The surface this nanobody covers is a patchwork of helices, strands and loops near the C-terminal end of an HTH deoR-type domain-containing protein from Bacillales. Every structure and every verdict on binding here comes from computation, not measurement.

Target sequence: MLPKERRRWIELEIMNQGKVDIEKLSKQLNVSAMTIRRDLAELEKEGKVVRIYGGAIYPKSLIQETPYIEKKGKNIRQKKAIARRALEFIPKRANIILDSGTTTMEMAKLLKDREDLTIITNDIKIAAKLTESRLKLIVTGGELQNNVGTLYGWPTQEFLKNIHADIFFLGAHAVDIESGVTAPTFEKSFIKRLMIQAAETTWLLADSSKFNQKAFSFVCDLSILEGIITDSGLSKEEKNRYEDYVTICSVYGD

Starting nanobody: QVQLVESGGGMVQPGGSLRLSCAASGFTVRSNGVHWVRRAPGKGPEWVSTIRGFLGKKSYADSVEGRFTISRDNAKNTLYLQMNSLKPEDTALYYCAKPGLLSRRGELDYWGQGTQVTVSS

Structure prediction before any mutation:
């Protein structure tokens, strides 16, 4: 078993059982206790477990909002691959809502040479990237959240209530089978729900680090989504678990 | 307005077949997960089958797998349940249902009125 596959197995076990024991894991996986300790240390760095004496427990921490500058360079290969895959689902002459976020920014970069699309977004960084494109670009308006670069508030909400789009590309803070898609604040979750309501279909774009995570506020159940586009970081077993509830479109490489 | 209208129920002998239909309006069956759920007399709702997503992934309860087939016609916005090898235990009121925007896992906000299936000699 490869180290990445072993760590994913441990993550699933702790998620299912709530707790793992180093000695039991060492026997189950036929590796040394030191190897298990290193695996748990890596998982703790990723926020996937909380280490305790002799083992680890499932973290109960909620995902917090982070500044854009901190997210910008993380998992860039995965985000580019996800964005490239997402283009395959865009109809000709589509009206598209792009959620705020770094993954949807990678989509915007790939779309800027198109001429047949209307792009609707509340992300001022995406809007700035597309200012010299030939796309029809609609920016929602509203109050700017500094350091994140998203528009929110009453004007954003009123705009979204009065539009119809073909497809919404939803960005994720956290995805979980039981909790669905969640966001760090009520304001974010409400705006995302308005975008879901405005669109005929919704695709979630989420790199694998967003899976099995929970944030403060509910956005939607997984059954609402047309599918999730993600990288190759999910194990076969984890992908199968999610596919009982939602279509998973994995990309390879990067 | 979301509406779901079931049809195609009736009385059938054990071993027989029926095909149920669910005409949907106010949403598209292609882009939303839609479920078949049944209620036997004196029992709570039992999930039967789901078809969802762009690829049309199908899922079935263990009690009906191999006997029932879910399908959809995206052009007619209609869901189907083909029920073969029917047993007396399949006697129930059959509903199609879907979650709403705020539904949590396992919650279904929109239901049809149901169509009765009775399996008896």
């Amino acid at each position: 078993m490869l180290p990445k596959e072993r760590r994913r197995w441990i993550e699933l076990e702790i998620m299912n059982q709530g707790k793992v024991d180093i000695e039991k894991l060492s026997k189950q996986l036929n590796v040394s206790a030191m190897t298990i300790r290193r695996d748990l240390a890596e998982l703790e760095k990723e926020g996937k477990v909380v280490r305790i004496y002799g083992g680890a427990i499932y973290p109960k921490s909620l995902i917090q909002e982070t500044p854009y500058i901190e997210k910008k360079g993380k998992n860039i290969r995965q985000k580019k691959a996800i964005a490239r895959r997402a283009l395959e689902f865009i109809p000709k002459r589509a009206n598209i809502i792009l959620d705020s976020g770094t993954t949807t920014m990678e989509m915007a970069k790939l779309l800027k040479d198109r001429e047949d699309l209307t792009i609707i977004t509340n992300d001022i960084k995406i809007a700035a990237k597309l200012t010299e494109s030939r796309l029809k670009l609609i920016v929602t308006g509203g109050e700017l959240q500094n350091n994140v670069g998203t528009l929110y508030g009453w004007p954003t909400q009123e705009f979204l209530k009065n539009i119809h789009a073909d497809i919404f590309f939803l960005g994720a803070h956290a995805v979980d089978i039981e909790s669905g898609v969640t966001a760090p604040t009520f304001e974010k979750s409400f705006i995302k729900r308005l975008m879901i309501q405005a669109a005929e279909t919704t695709w979630l774009l989420a790199d694998s680090s967003k899976f099995n995570q929970k944030a403060f506020s509910f956005v939607c159940d997984l059954s609402i989504l047309e599918g999730i586009i993600t990288d190759s970081g999910l194990s076969k077993e984890e992908k199968n678990r999610y596919e009982d509830y939602v279509t998973i479109c994995s990309v390879y490489g990067d | 307005q979301v509406q779901l209208v079931e049809s195609g129920g009736g009385m059938v002998q054990p071993g027989g077949s029926l095909r149920l239909s669910c005409a949907a309006s106010g949403f598209t069956v292609r882009s939303n997960g839609v479920h078949w759920v049944r209620r036997a007399p004196g029992k709570g709702p039992e999930w039967v089958s789901t078809i969802r997503g762009f690829l049309g992934k199908k899922s079935y309860a263990d009690s009906v797998e191999g006997r029932f087939t879910i399908s959809r016609d995206n052009a007619k916005n209609t869901l189907y349940l083909q029920m073969n090898s029917l047993k007396p235990e399949d006697t129930a009121l059959y509903y199609c249902a879907k979650p709403g925007l705020l539904s949590r896992r396992g919650e279904l906000d929109y239901w049809g009125q149901g169509t009765q299936v009775t399996v008896s000699s």

Numbering runs sequentially along each chain, without an antibody scheme. Each step edits the best nanobody so far, which I'll call the parent sequence.

Step 1 changes leucine 102 to phenylalanine and arginine 105 to lysine, both in CDR3. Leu102 rests on target Arg193, while Arg105 lies against target Glu178 and Tyr245, with a hydrogen bond to Tyr245 and a backbone one to Asp221. The pair is expected to enhance affinity, and both edits carry forward. Phe102 adds target Ile196, and Lys105 sits against Ile177, Glu178 and Tyr245, forming a salt bridge with Glu178. These gains plausibly outweigh losing the hydrogen bonds and binder Leu101's contact with Arg193.

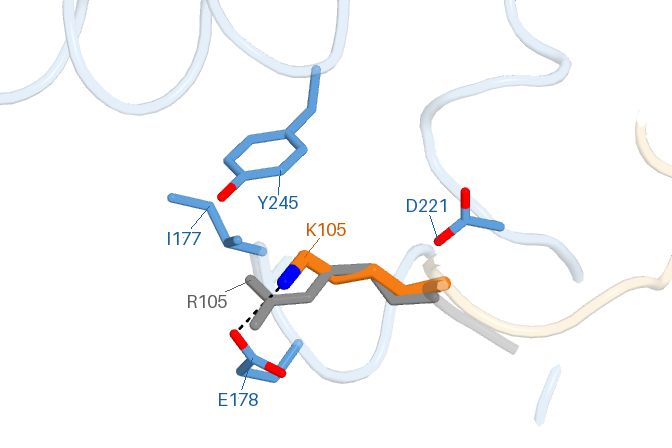
Arginine 105 to lysine, with the old side chain gray, the new one orange, and target Ile177, Glu178, Asp221 and Tyr245 blue. Each close-up shows one of several predicted models, with close polar atoms joined by dashes; the discussion ignores those that don't recur across predictions.

Step 2 takes phenylalanine 102 to glutamate and serine 103 to tyrosine. Phe102 contacts target Arg193 and Ile196, while Ser103 only grazes Phe218 and Asp221. The modelled interaction gets far weaker, with no reliable placement of the nanobody. A charge beside Ile196 or crowding by tyrosine could be responsible.

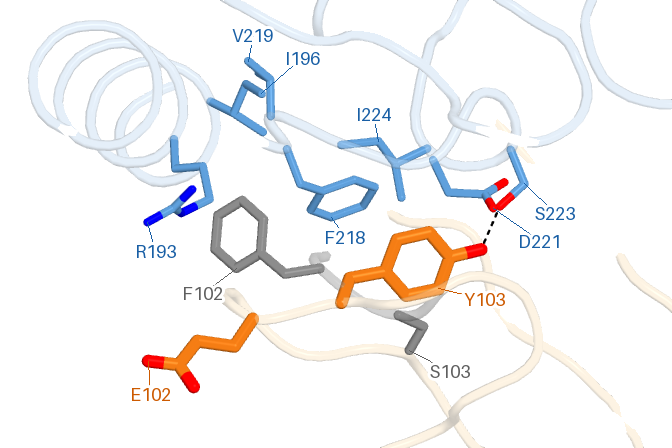
Phenylalanine 102 to glutamate and serine 103 to tyrosine, near target Arg193, Ile196, Phe218 and Asp221.

Step 3 tries leucine 101 to aspartate and phenylalanine 102 to glycine. Between them, the old side chains cover the target's helical Arg193, Ile196 and Gln197. This is predicted to destabilize the complex severely, leaving its geometry uncertain. Stripping two neighboring hydrophobic groups probably leaves little to lie against the helix.

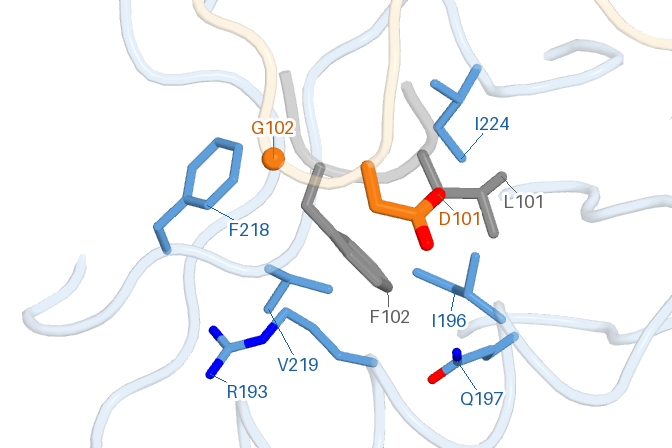
Leucine 101 to aspartate and phenylalanine 102 to glycine, overlaid on the parent pose beside target Arg193, Ile196 and Gln197.

Step 4 changes serine 103 to isoleucine and arginine 104 to leucine. Arg104 leans on target Phe218, which Ser103 skims. Predicted binding diminishes sharply, and no trustworthy contacts emerge. The loop may need a small residue at 103, or arginine's flat, charged tip near the aromatic ring.

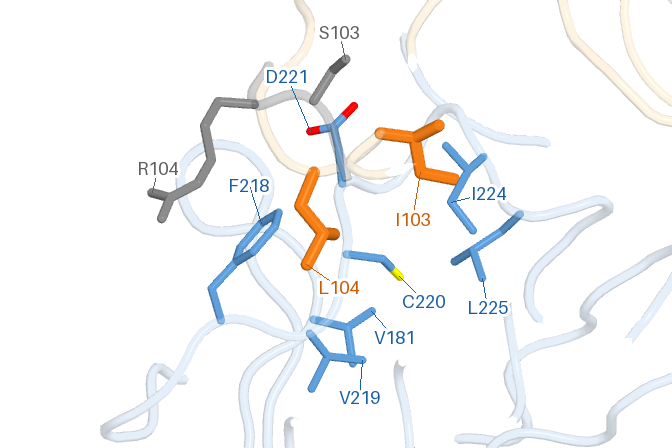
Serine 103 to isoleucine and arginine 104 to leucine, overlaid on the parent pose near target Phe218 and Asp221.

Step 5 pairs threonine 28 to lysine, in CDR1, with lysine 105 to tyrosine. Thr28 brushes target Glu200, and Lys105 holds the salt bridge to Glu178. The edits are expected to reduce affinity greatly, and the binding mode is unresolved. One likely cost is that tyrosine cannot replace the charge pairing.

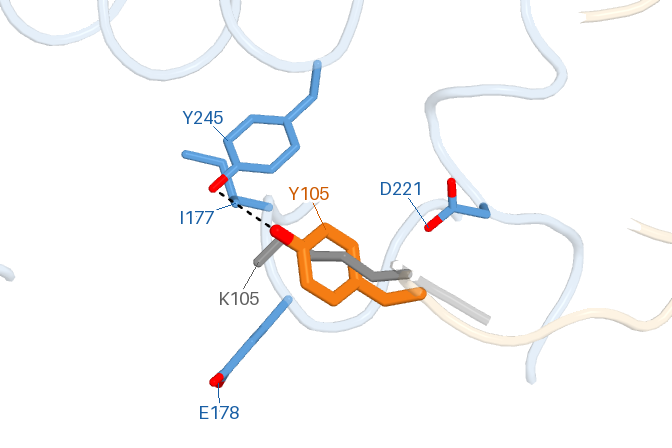
Lysine 105 to tyrosine among target Ile177, Glu178, Asp221 and Tyr245.

In step 6, the edits are glycine 53 to glutamine, in CDR2, and lysine 105 to glycine. Gly53 just reaches target Glu226, while Lys105 spans Ile177, Glu178 and Tyr245. The modelled interaction becomes much weaker, without a dependable arrangement. Glycine at 105 offers neither charge nor a chain to pack, though glutamine might also disturb CDR2.

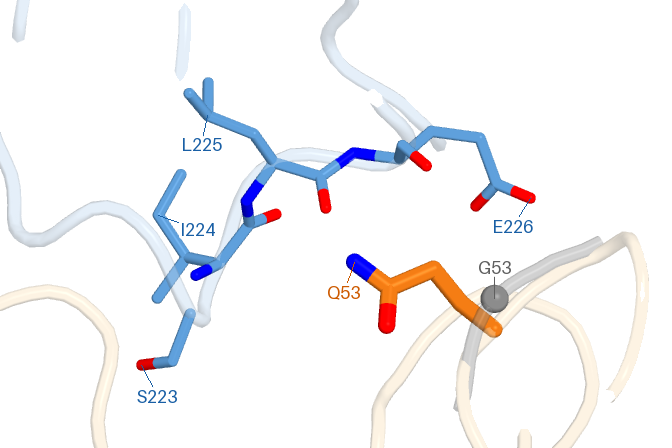
Glycine 53 to glutamine, overlaid on the parent pose beside target Ser223 through Glu226.

Step 7 changes arginine 104 to phenylalanine and lysine 105 to serine, at the contacts with target Phe218 and the Glu178 patch. The complex is predicted to be strongly destabilized, and its contacts cannot be assigned. Removing two positive charges near target Glu178 and Asp221 is a plausible cause.

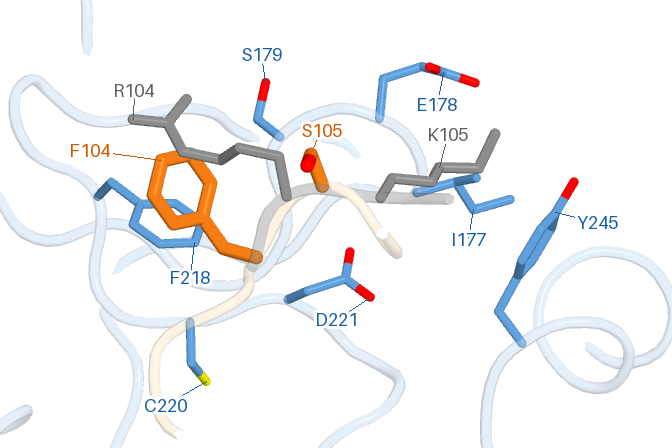
Arginine 104 to phenylalanine and lysine 105 to serine, overlaid on the parent pose near target Glu178, Phe218 and Tyr245.

Step 8 combines phenylalanine 54 to histidine with leucine 101 to phenylalanine. Phe54, in CDR2, meets target Glu226 through packing and a backbone hydrogen bond, and Leu101 touches Gln197. Expected affinity drops steeply, with no clear docking position. The ring at 101 may fit the helix poorly, or histidine may be too polar at 54.

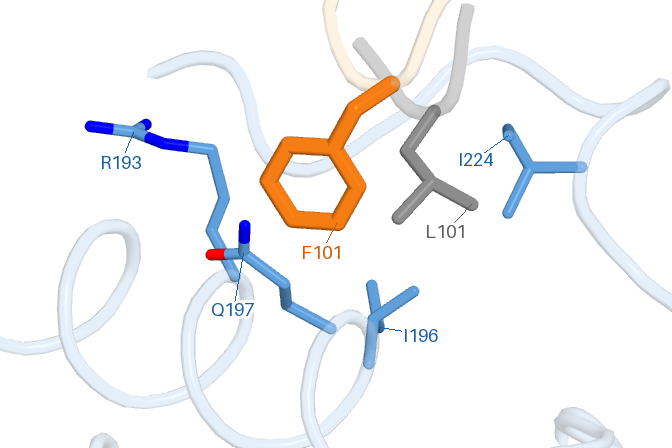
Leucine 101 to phenylalanine beside target Arg193, Ile196, Gln197 and Ile224.

Step 9 takes phenylalanine 54 to isoleucine and phenylalanine 102 to alanine. The first ring lies on target Glu226, the second on Arg193 and Ile196. This is predicted to diminish binding. Ile54 preserves the Glu226 contacts, but Ala102 merely grazes target Phe218. Lost helix packing seems the likelier cost, even though binder Pro99 gains target Ile224 and Lys105 gains a backbone hydrogen bond to Asp221.

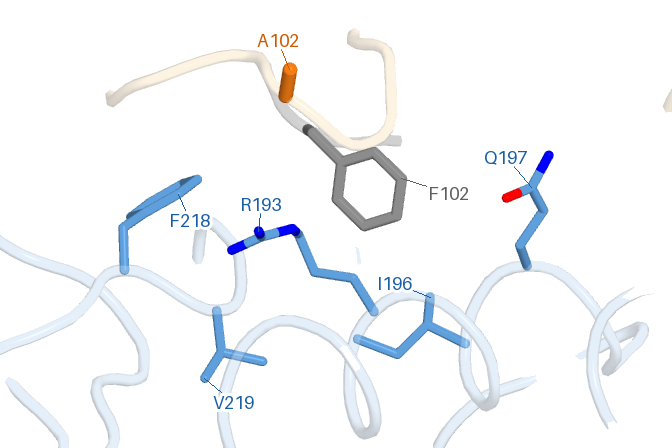
Phenylalanine 102 to alanine near target Arg193, Ile196 and Phe218.

Step 10 tries glycine 53 to arginine and serine 103 to glycine. Both make only glancing contact, Gly53 with target Glu226 and Ser103 with Phe218 and Asp221. The modelled interaction weakens drastically and has no settled geometry. Such light contacts don't explain the loss, so loop shape may be involved.

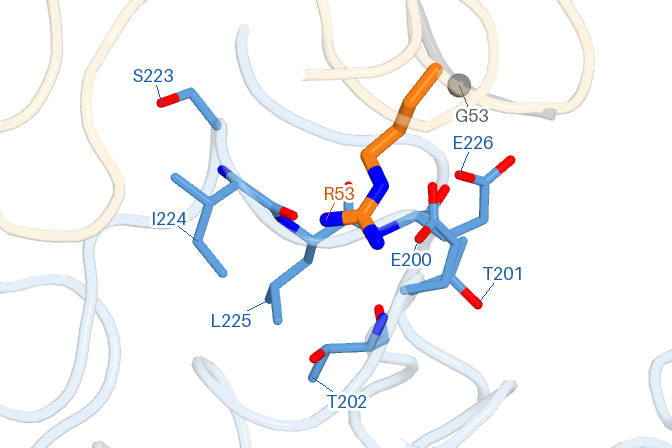
Glycine 53 to arginine, overlaid on the parent pose near target Glu200, Thr201 and Glu226.

Step 11 changes phenylalanine 102 to threonine and arginine 104 to glutamine. Phe102 covers target Arg193 and Ile196, and Arg104 covers Phe218. A large reduction in affinity is expected, with no credible placement. The shorter polar replacements may fail to cover either patch.

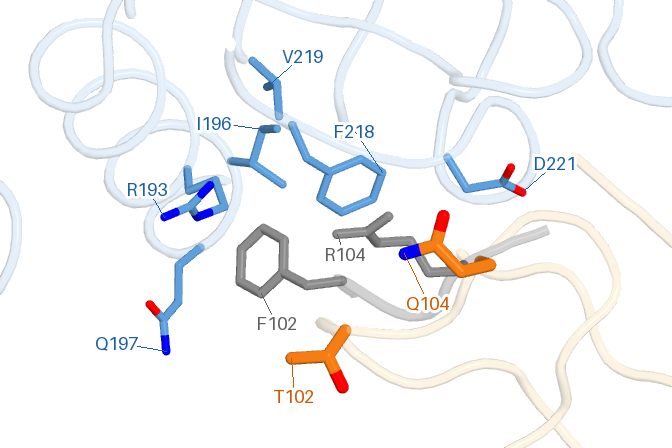
Phenylalanine 102 to threonine and arginine 104 to glutamine, overlaid on the parent pose beside target Arg193, Ile196 and Phe218.

Step 12 brings glycine 33 to glutamine, in CDR1, and phenylalanine 102 to leucine. Gly33 has no consistent partner, while Phe102 sits on target Arg193 and Ile196. The edits are predicted to stabilize the complex, so both enter the parent sequence. Gln33 reaches target Ser223, and Leu102 keeps Arg193. Binder Leu101 now spreads onto Arg193 and Ile196, and binder Arg52 meets target Val246. The benefit may come from the CDR1 contact, the repacking, or both.

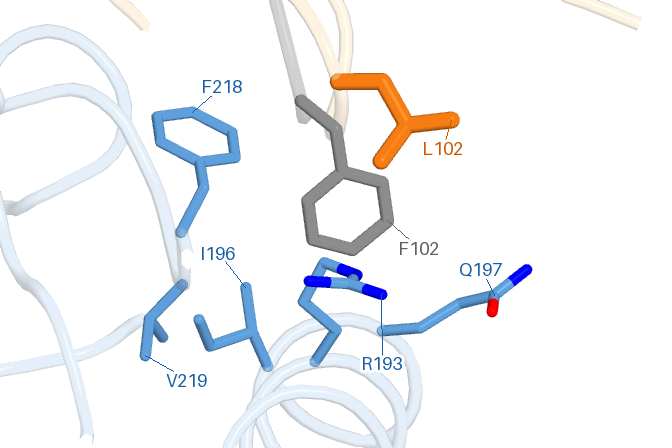
Phenylalanine 102 to leucine beside target Arg193, Ile196 and Gln197.

Step 13 changes leucine 102 to phenylalanine and serine 103 to leucine. Leu102 touches target Arg193, and Ser103 still skims Phe218 and Asp221. Predicted binding falls heavily, and the arrangement is uncertain. Since an earlier parent sequence accommodates Phe102, suspicion falls on losing serine, although the background now includes Gln33.

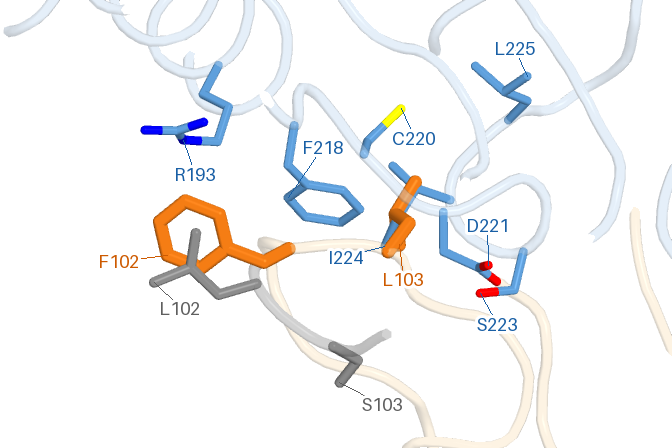
Leucine 102 to phenylalanine and serine 103 to leucine, overlaid on the parent pose near target Arg193, Phe218 and Asp221.

Step 14 pairs phenylalanine 54 to proline with leucine 102 to phenylalanine, at the contacts with target Glu226 and Arg193 respectively. The modelled interaction gets weaker, and the nanobody docks differently. Pro54 lies along target Ile224, Leu225 and Glu226 without the backbone hydrogen bond, while Phe102 moves to target Phe190. Proline's rigidity and missing amide hydrogen could account for the shift.

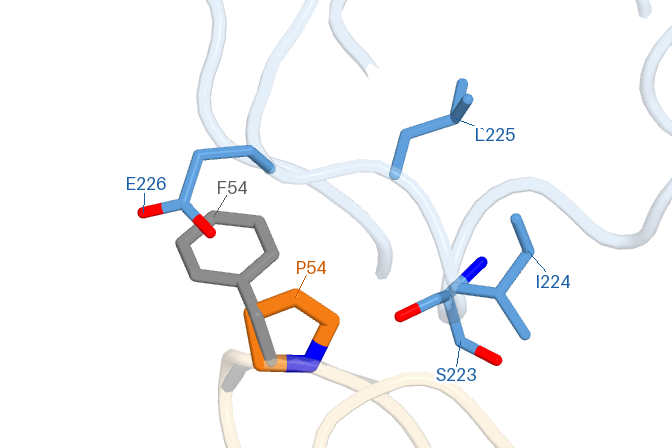
Phenylalanine 54 to proline beside target Ser223 through Glu226, with the old binder overlaid on the new pose.

Step 15 takes serine 31 to alanine and leucine 101 to tyrosine. Ser31, in CDR1, hydrogen-bonds to target Glu200, and Leu101 nestles among Arg193, Ile196 and Gln197. This is expected to reduce affinity severely, leaving no interface to interpret. Alanine lacks the bonding hydroxyl, and a ring at 101 may again be too bulky.

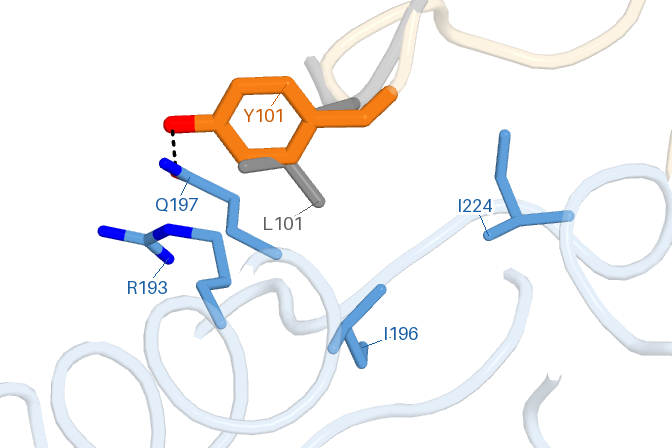
Leucine 101 to tyrosine among target Arg193, Ile196, Gln197 and Ile224.

Step 16 changes phenylalanine 54 to isoleucine and lysine 58 to isoleucine, both in CDR2. Phe54 engages target Glu226, while Lys58 has no lasting contact. The pair is predicted to boost binding and is kept. Ile54 retains the packing and backbone bond with Glu226 and adds target Thr201. Binder Arg52 gains a hydrogen bond to target Thr247, and binder Pro99 meets Ser223. The branched side chain may seat the loop better, though Ile58, still without a steady partner, could help indirectly.

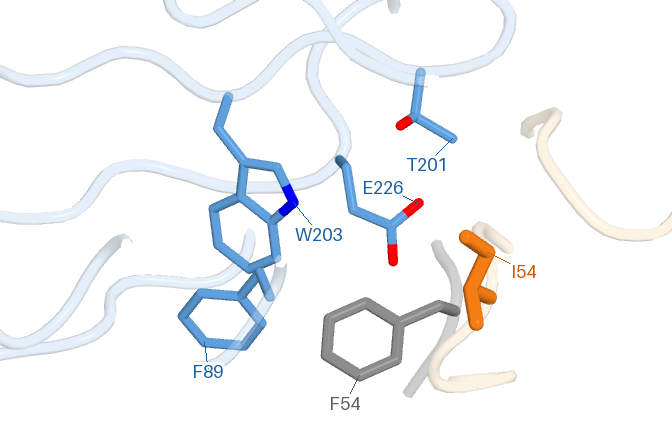
Phenylalanine 54 to isoleucine near target Phe89, Thr201, Trp203 and Glu226.

Step 17 tries serine 31 to lysine and isoleucine 54 to leucine. Ser31 touches and hydrogen-bonds to target Glu200, and Ile54 spans Thr201 and Glu226. The edits are predicted to destabilize the complex greatly. Lys31 forms a salt bridge with Glu200 and reaches Thr201, but Leu54 keeps only Glu226, and the contacts just gained by Arg52 and Pro99 disappear. The new charge pair apparently cannot offset a poorer fit elsewhere.

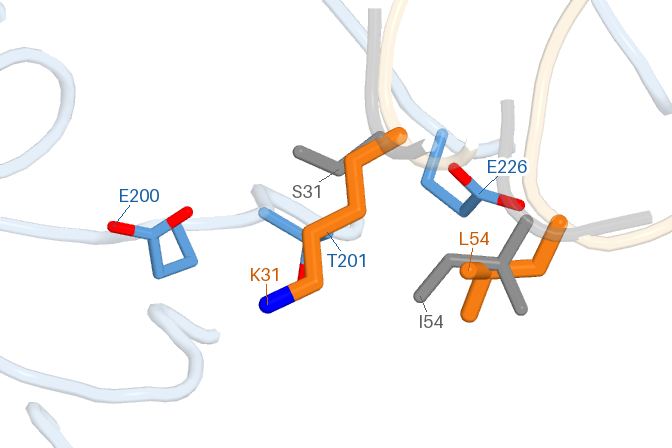
Serine 31 to lysine and isoleucine 54 to leucine beside target Glu200, Thr201 and Glu226.

The best design overall comes from step 16 and differs from the start by Gln33, Ile54, Ile58 and Lys105. Its modelled interaction is far stronger than the starting one, although confidence in the interface is only moderate.

Final nanobody: QVQLVESGGGMVQPGGSLRLSCAASGFTVRSNQVHWVRRAPGKGPEWVSTIRGILGKISYADSVEGRFTISRDNAKNTLYLQMNSLKPEDTALYYCAKPGLLSRKGELDYWGQGTQVTVSS

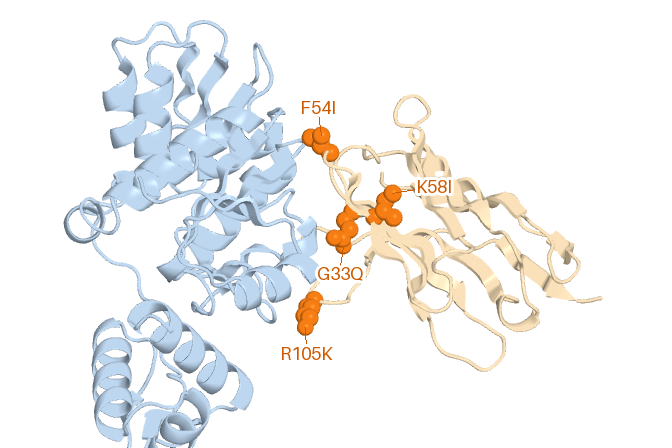
The whole final complex, with the target pale blue, the binder pale orange and side chains that differ from the start as orange spheres.

Because the edits come in pairs, preferences at single positions remain inferences. In CDR3, the predictions favor leucine at 101 and leucine or phenylalanine at 102 against the target helix bearing Arg193, Ile196 and Gln197. They also favor serine at 103, arginine at 104 over target Phe218, and lysine at 105 paired with Glu178.

In the other loops, they favor small hydroxyl residues at 28 and 31 for hydrogen bonds to target Glu200, glutamine at 33 against Ser223, and glycine at 53. Binder Ile54 and Leu55 make backbone hydrogen bonds to target Glu226, while the unedited Arg52 and Lys57 engage target Thr247 and Glu243 respectively.

The predictions argue against aromatic or acidic residues at 101, small or polar ones at 102, proline at 54, replacing Gly53 or Ser103, and removing the positive charges at 104 and 105.